# Varying a minibinder against a 4,5-dioxygenase

On its target, a 4,5-dioxygenase, this 63-residue helical minibinder covers a patch of strands, the neighbouring loops and a helix near the end of the chain. The surface mixes histidines, arginines and hydrophobic side chains.

Target sequence: MNTNTDIAGFHAHIYFDTASREAAARVREGLGAKFDVRLGRWHEQPVGPHPKSMYQVAFLPHQFGEVVPWLMVNREGLDILVHPETGDDVKDHTDNSLWLGEKLPLNIEFLQRLKTI

Starting binder: SLRERLAAIAKKLGFSDIQVEQIIANAEYYAGVAAYARKRSKAEEERLINKLFKKMYFLYQNQ

Predicted starting complex, target first:
């Protein structure tokens, strides 16, 4: 068990493709209108460990109980990764992750390489 | 612009157009990953992007 229980925040990653980009835009608009969250850039090409287009949403631990349930019922079929920020990026994207919809194959090797430099 | 300057550097290093875009996009992505970065000046953000650009092109080098 991780003895450091400090969670600095959470990220949600909203995955999309060409067919679902409009749904991703509606979800993004809803998040921004309803919550004081940080909306990241649109990434049309894969970045980091992410296997497809996505944008990041960053929020504080006290917002988890509002943001995550809203995403559960408003995601419009999009797949979403939710993970904490604990300082262990590999674990946060694996053992510490929560998936809404289908779990996607993350490029964990990218994260491992980034950690060594 | 910063993006144009970084693209020129990456092209000079021999990366393909696709790699240049990936290196810069990753630098931009990781600049935005900081847990509590709520208020950053444009200058602070650009310094972070510059720092991350170096890390990213290192990941893309074939050596």
């Amino acid at each position: 068990m991780n003895t450091n229980t400090d969670i600095a925040g959470f990220h949600a990653h909203i995955y999309f493709d060409t067919a679902s980009r409009e749904a991703a835009a509606r979800v993004r608009e809803g998040l921004g209108a309803k919550f004081d969250v940080r909306l990241g850039r649109w990434h049309e090409q894969p970045v980091g460990p992410h296997p497809k287009s996505m944008y990041q949403v960053a929020f504080l631990p006290h917002q988890f109980g509002e943001v995550v349930p809203w995403l559960m019922v408003n995601r419009e079929g999009l797949d979403i990764l939710v993970h904490p920020e604990t300082g262990d990026d590999v674990k946060d994207h694996t053992d510490n992750s929560l998936w809404l919809g289908e779990k996607l194959p993350l490029n964990i090797e990218f994260l491992q390489r980034l950690k060594t430099i | 612009s910063l993006r144009e300057r970084l693209a020129a550097i990456a092209k000079k290093l021999g990366f393909s157009d696709i790699q240049v875009e990936q290196i810069i996009a990753n630098a931009e992505y990781y600049a935005g990953v900081a847990a509590y970065a709520r208020k950053r000046s444009k200058a602070e953000e650009e310094r972070l992007i510059n720092k991350l650009f170096k890390k990213m092109y290192f990941l893309y080098q074939n050596q």

All structures here come from models, and every binding effect is predicted from them rather than measured. Each mutant is made from the running best, initially the starting binder, and compared with it. Mutations always refer to the binder.

1. Is complex formation favoured or disfavoured by p.Tyr29Ser with p.Ile49Lys? Strongly disfavoured, the prediction says. Tyr29, on binder helix 2, nestles among target His13, His43, Val47, His50, Met54 and Gln56 and hydrogen-bonds to His50, whereas Ile49 only grazes target Arg41. The mutant cannot be placed reliably. Losing the ring is the likelier cause, though the mutations are not tested apart.

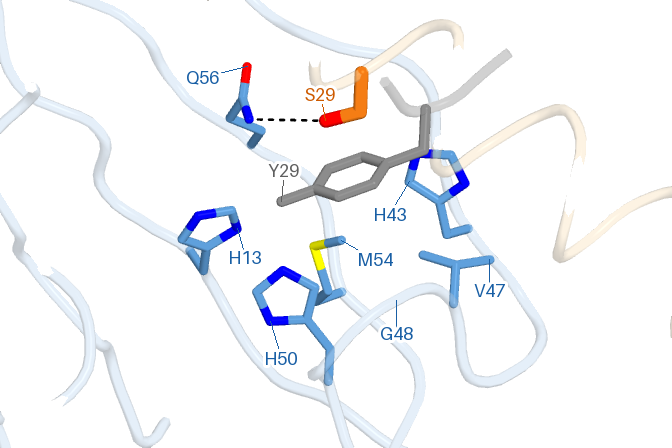
The p.Tyr29Ser site, with the old side chain gray, the new one orange and target residues, including His13, His50 and Met54, blue. The close-ups each come from a single predicted structure, whose polar contacts are dashed; the text follows the consensus of the predictions, so the two can differ.

2. Would p.Asn26Trp with p.Leu59Trp be a gain or a loss for binding? A large predicted loss. Asn26 touches target Val47 and hydrogen-bonds to the Gly48 backbone, while Leu59, on binder helix 3, rests against target Phe110, Arg113, Leu114 and Ile117. No convincing complex emerges, perhaps because tryptophan is too bulky for one or both sites.

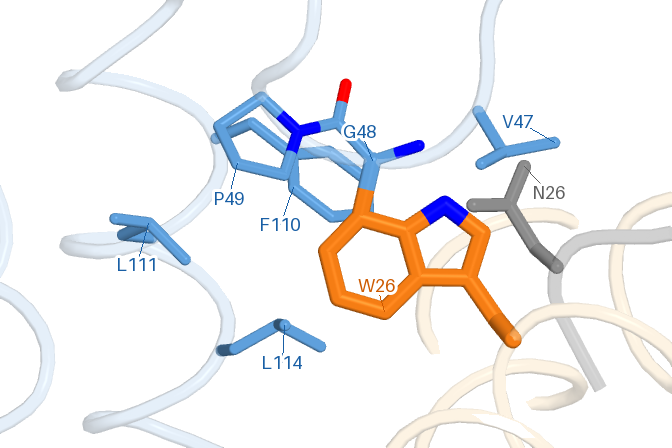
The p.Asn26Trp site with target Val47, Gly48 and Pro49.

3. Should p.Glu21Phe with p.Ala34Ser be avoided? Not necessarily; predicted binding is about the same. Neither original residue has a steady target partner. Phe21 reaches target Gln45, while Ser34 stays unengaged. Elsewhere, binder Gly32 loses its backbone hydrogen bond to target Arg38, and binder Arg3 nears the similarly charged target Arg41, so gains and costs may cancel. The starting binder stays.

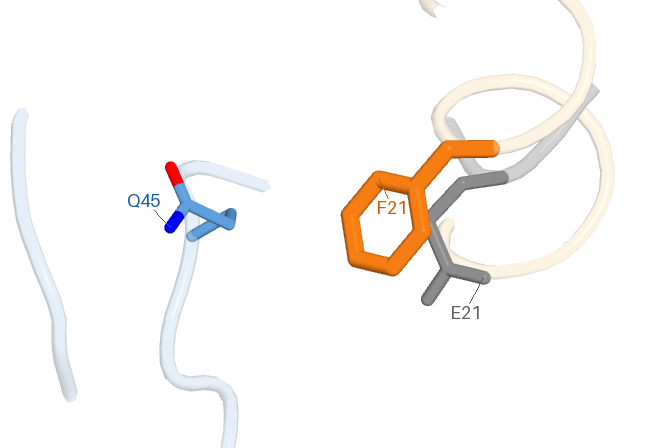
The p.Glu21Phe site with target Gln45.

4. How does p.Tyr36Gly look for binding? Promising: predicted binding improves, making this the running best. Tyr36, in a binder loop, leans on target Leu60. Glycine instead makes a backbone hydrogen bond to target Arg38, and binder Ala37 settles against target Phe59 and Leu60, although binder Met56 loses its packing with target Leu114. Removing the ring may let the loop lie closer.

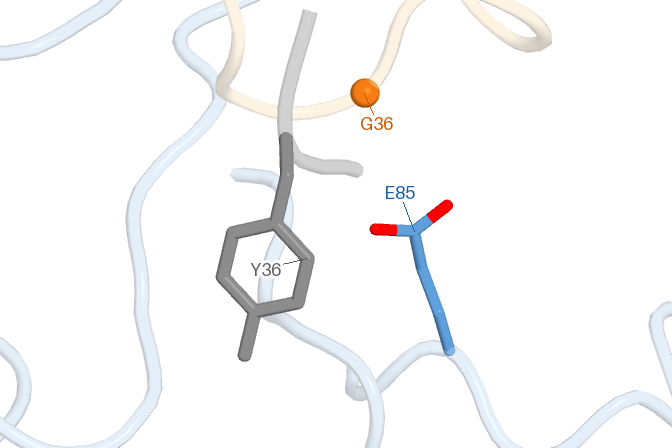
The p.Tyr36Gly site with target Glu85.

5. Is the p.Glu28Gly mutant an upgrade or a downgrade? A steep downgrade in modelled binding. Glu28 lies against target Arg41, and without its side chain the binder finds no dependable placement. Glycine removes that packing and may also loosen helix 2, since its flexibility makes a helix costlier to form.

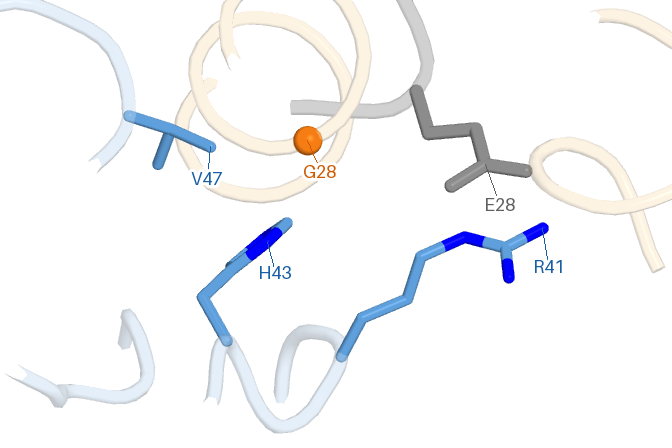
The p.Glu28Gly site with target Arg41, His43 and Val47.

6. Does p.Val33Thr favour or disfavour complex formation? It is predicted to disfavour it. Threonine keeps valine's contact with target His11 and adds a hydrogen bond to target Gln56, so the contacts alone do not explain the decline. Possibly the new bond fails to repay the cost of taking a hydroxyl out of water.

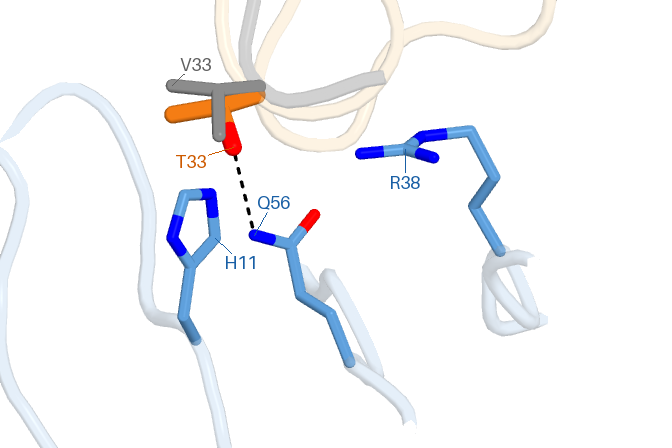
The p.Val33Thr site with target His11, Arg38 and Gln56.

7. Would p.Phe58Ile be a gain or a loss? Neither one, as computed, and the running best stands. Phe58 touches target Ile117, while the smaller isoleucine has no consistent partner in this mutant. The aromatic ring apparently contributes little at this edge of the interface.

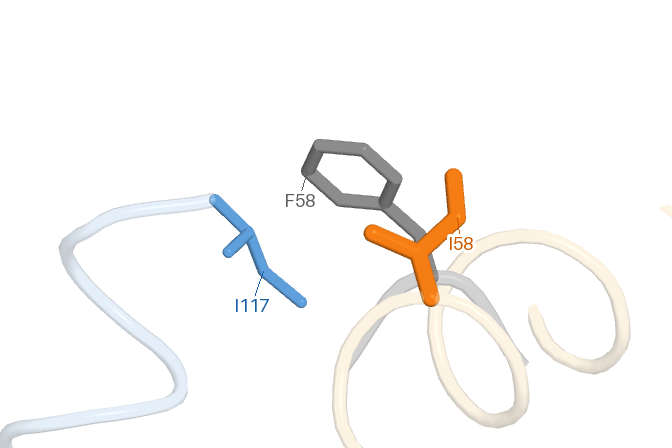
The p.Phe58Ile site with target Ile117.

8. Should p.Glu28Phe with p.Arg38Lys be avoided? Yes, expected binding drops sharply. Beforehand, Glu28 rests on target Arg41, and the binder's Arg38 only brushes the target's own Arg38. Afterwards, the binding arrangement is uncertain. Position 28 has the closer contact and the bigger chemical change, but the loss cannot be assigned to either mutation.

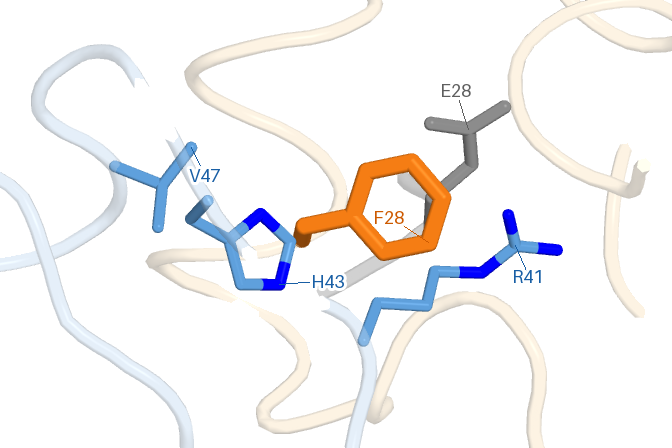
The p.Glu28Phe site with target Arg41, His43 and Val47.

9. How does p.Lys55Tyr with p.Leu59Arg look? Poor; modelled binding deteriorates badly, with no trustworthy complex. Lys55 lies along target Leu114 and Ile117, which Leu59 also touches. This largely greasy patch may reject arginine's charged tip at position 59, and a rigid ring may fit less well than lysine's flexible chain at 55.

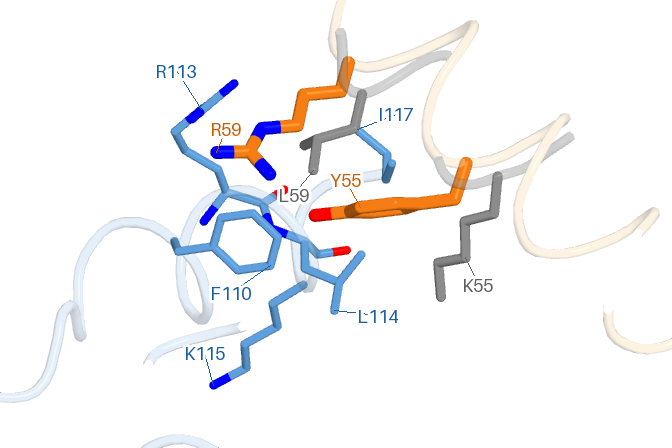
The p.Lys55Tyr and p.Leu59Arg sites with target Phe110, Arg113, Leu114 and Ile117.

10. Is p.Tyr30Val with p.Met56Leu an upgrade or a downgrade? A major predicted downgrade, leaving the binder's position unresolved. Tyr30 spans target Gly48 in a loop and Phe110 and Leu114 in a helix, whereas Met56 hardly reaches target Leu114. Valine is probably too short to bridge that gap, although the second mutation could contribute.

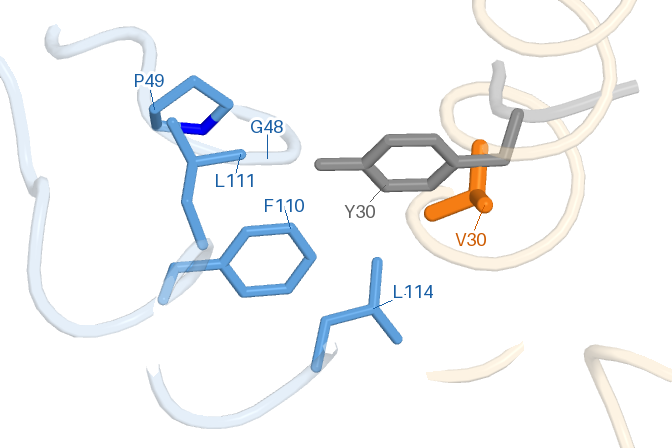
The p.Tyr30Val site with target Gly48, Phe110 and Leu114.

11. Is complex formation favoured or disfavoured by p.Gly32Asp with p.Phe58Ile? Favoured in the prediction, and both join the running best. Gly32 offers only a backbone hydrogen bond to target Arg38. Aspartate keeps it, packs against that arginine, forms salt bridges with target Arg38 and Arg41, and hydrogen-bonds to the Arg41 backbone. Binder Glu28 gains a backbone hydrogen bond to target Arg41, and Ile58 retains the contact with target Ile117. Since p.Phe58Ile alone is neutral, the new negative charge probably drives the gain.

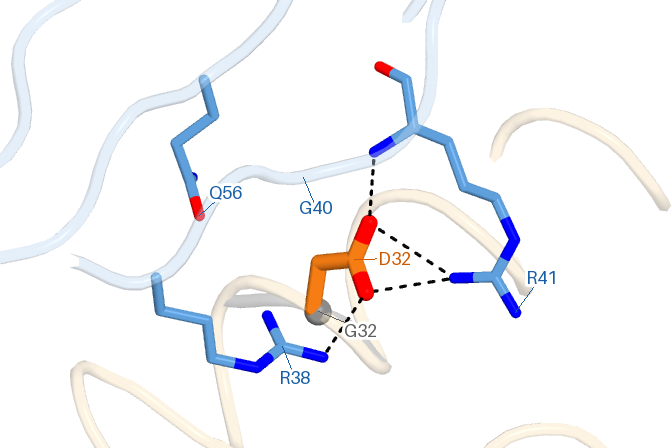
The p.Gly32Asp site with target Arg38, Gly40, Arg41 and Gln56.

12. Would p.Asn26Gln with p.Leu59Gln be a gain or a loss? A loss in computed binding. Gln26 preserves the contacts with target Val47 and Gly48. Gln59, however, keeps only target Ile117, giving up Phe110, Leu114 and Arg113, including a backbone hydrogen bond to the last. Target Gln56 also trades packing with binder Tyr29 for a bond to the backbone of binder Asp32. A polar amide at the hydrophobic site of Leu59 seems the likelier problem.

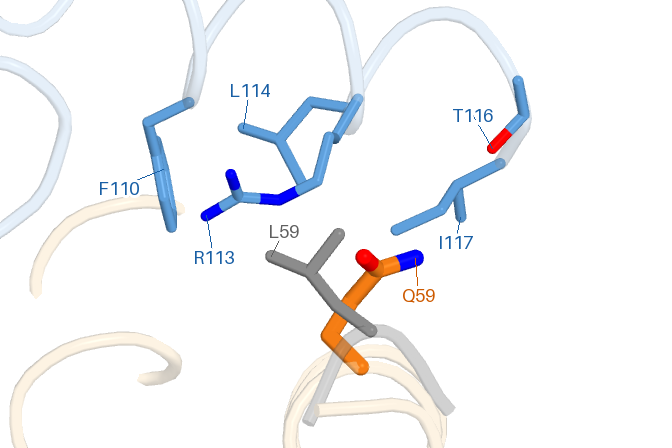
The p.Leu59Gln site with target Phe110, Arg113, Leu114 and Ile117.

13. Should p.Glu28Tyr with p.Tyr29Ser be avoided? Yes, predicted binding falls steeply, and no clear docking remains. Glu28 engages target Arg41 through packing and a backbone hydrogen bond, while Tyr29 fills the site around target His50. Both mutants carrying Ser29 fare very badly, which points to the missing ring without isolating it.

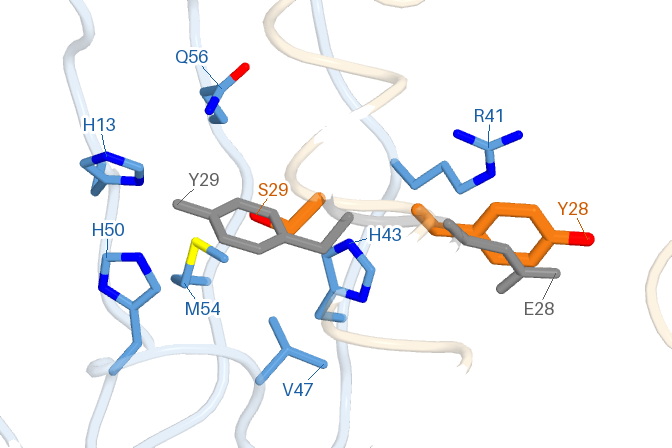
The p.Glu28Tyr and p.Tyr29Ser sites with target Arg41, His43 and His50.

14. How does p.Asp32Pro with p.Leu59Pro look for binding? Very poor in the model, which yields no credible complex. The pair removes both Asp32's salt bridges to the target arginines and the leucine that sits against target Phe110 and Leu114. Proline also lacks the backbone hydrogen that helices rely on, so either helix may distort.

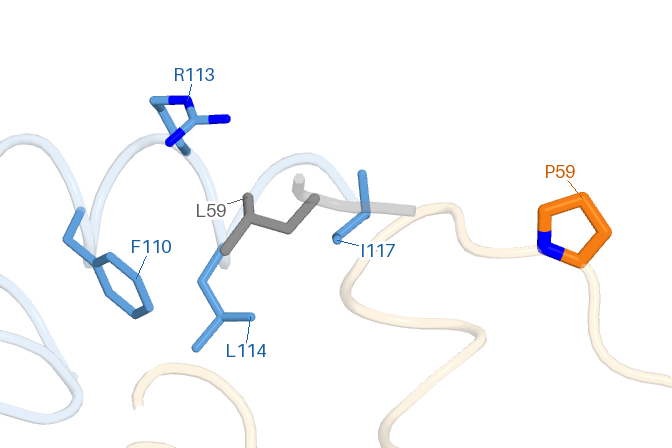
The p.Leu59Pro site with target Phe110, Arg113, Leu114 and Ile117.

15. Is p.Glu28Tyr with p.Ala37Pro an upgrade or a downgrade? Neither; it is a predicted sideways move and is not kept. Tyr28 still lies against target Arg41 but loses the backbone hydrogen bond. Pro37 keeps alanine's contacts with target Phe59 and Leu60 and adds Ala58. The effects may offset each other, but position 28 apparently need not be acidic. The contacts do not explain why mutant 8, with the similar Phe28, fares so differently.

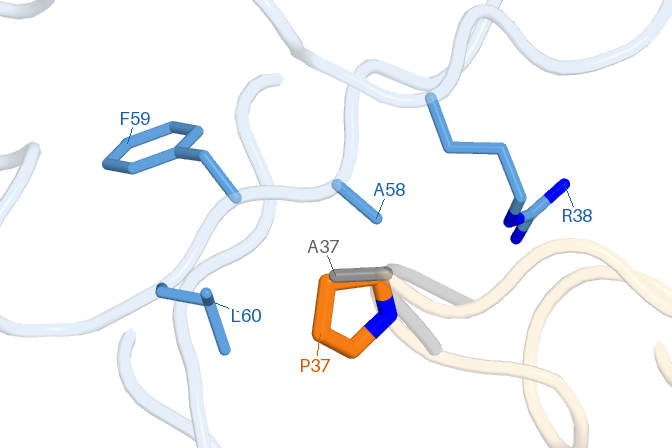
The p.Ala37Pro site with target Ala58, Phe59 and Leu60.

16. Is complex formation favoured or disfavoured by p.Asn26Phe with p.Tyr29Trp? Heavily disfavoured, as computed, with no reliable fit. Phenylalanine cannot reproduce Asn26's hydrogen bond to the backbone of target Gly48, and tryptophan lacks the hydroxyl that Tyr29 offers target His50. Both are also larger, so crowding around target Val47 is plausible.

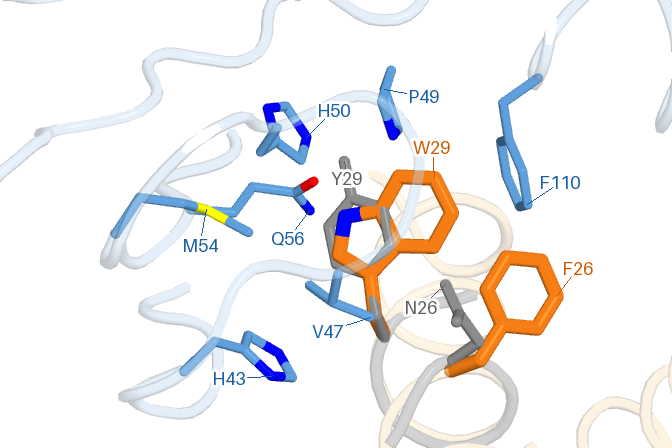
The p.Asn26Phe and p.Tyr29Trp sites with target Val47, His50 and Met54.

17. Would p.Arg40Val with p.Glu45Asp be a gain or a loss? A predicted gain, and both enter the running best. Binder Arg40 puts a positive charge near target Arg38 and Arg41, whereas neutral valine merely skims Arg38. Asp45 maintains glutamate's salt bridge to target Arg41, and binder Ala37 picks up target Ala58. Relief of repulsion is a reasonable explanation, though the shorter acid may help too.

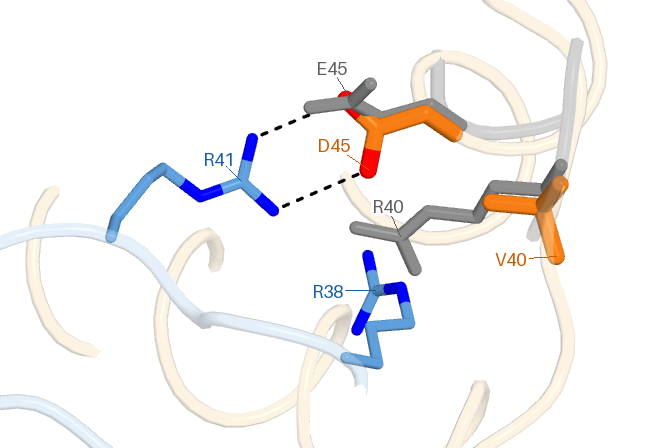
The p.Arg40Val and p.Glu45Asp sites with target Arg38 and Arg41.

18. Should p.Ala37Lys with p.Lys39Gln be avoided? Yes, modelled binding plunges, and the complex becomes ill defined. Ala37 tucks against target Ala58, Phe59 and Leu60, where a long, charged lysine may not fit. Lys39 forms a salt bridge with target Asp36, which neutral glutamine cannot replace. Either change could be responsible.

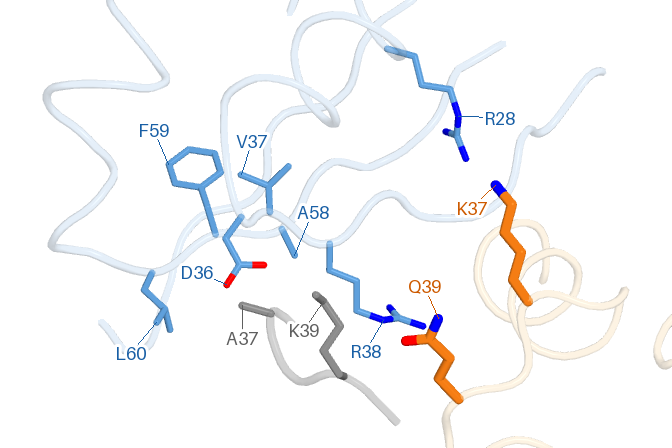
The p.Ala37Lys and p.Lys39Gln sites with target Asp36, Ala58, Phe59 and Leu60.

19. How does p.Asp32Ser look for binding? Poor; predicted binding weakens. Serine hydrogen-bonds to target Arg38 and Gln56, and binder Gly36 regains its backbone bond to target Arg38. Gone, however, are aspartate's salt bridges, its packing against target Gly40 and its bond to the target Arg41 backbone. Neutral hydrogen bonds seem an incomplete substitute for charge here.

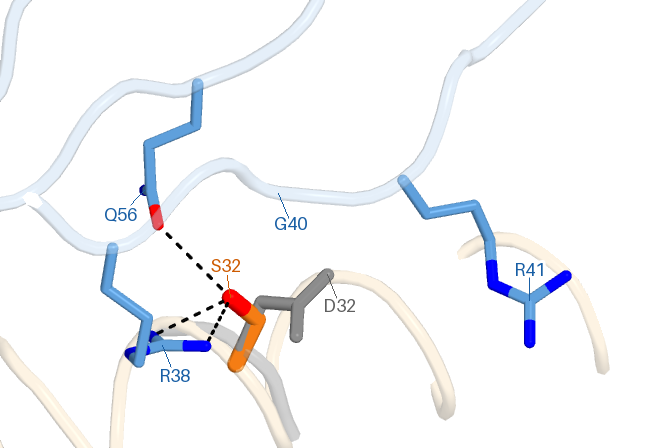
The p.Asp32Ser site with target Arg38, Gly40, Arg41 and Gln56.

The overall best is mutant 17, which carries p.Gly32Asp, p.Tyr36Gly, p.Arg40Val, p.Glu45Asp and p.Phe58Ile. It is predicted to bind far better than the starting design, and its interface is modelled with confidence.

Final binder: SLRERLAAIAKKLGFSDIQVEQIIANAEYYADVAAGARKVSKAEDERLINKLFKKMYILYQNQ

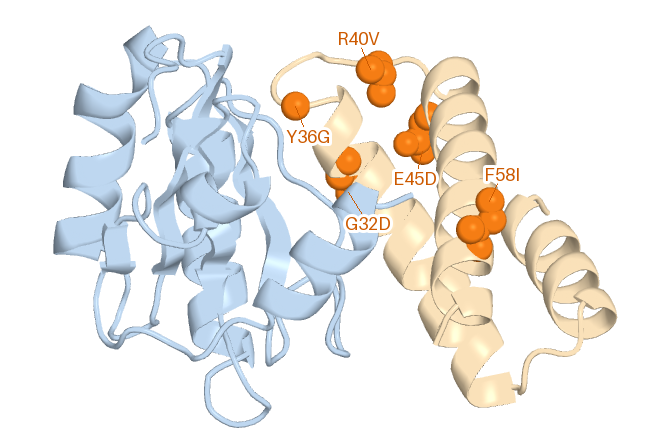
The whole final complex, with the target pale blue, the binder pale orange and side chains that differ from the start as orange spheres.

For this target, the predictions favour a binder that combines fitted packing with complementary charge. On binder helix 2, they favour Tyr29 in the histidine-lined site, Tyr30 between the target's loop and helix, a modest hydrogen-bonding amide at 26 and nonpolar valine at 33. On helix 3, they favour Leu59 against the hydrophobic patch, flanked by Lys55, while position 58 accepts phenylalanine or isoleucine. Much of this evidence comes from paired mutations, so individual contributions remain inferred.

Around target Arg38 and Arg41, the predictions favour acids at binder positions 32 and 45 and an uncharged residue at 40. The binder loop does best with glycine at 36, a compact nonpolar residue at 37 and Lys39 facing target Asp36. They argue against glycine at 28, shrinking the tyrosines at 29 and 30, oversized rings at 26 or 29, polar or bulky replacements for Leu59, and proline in the contacting helices.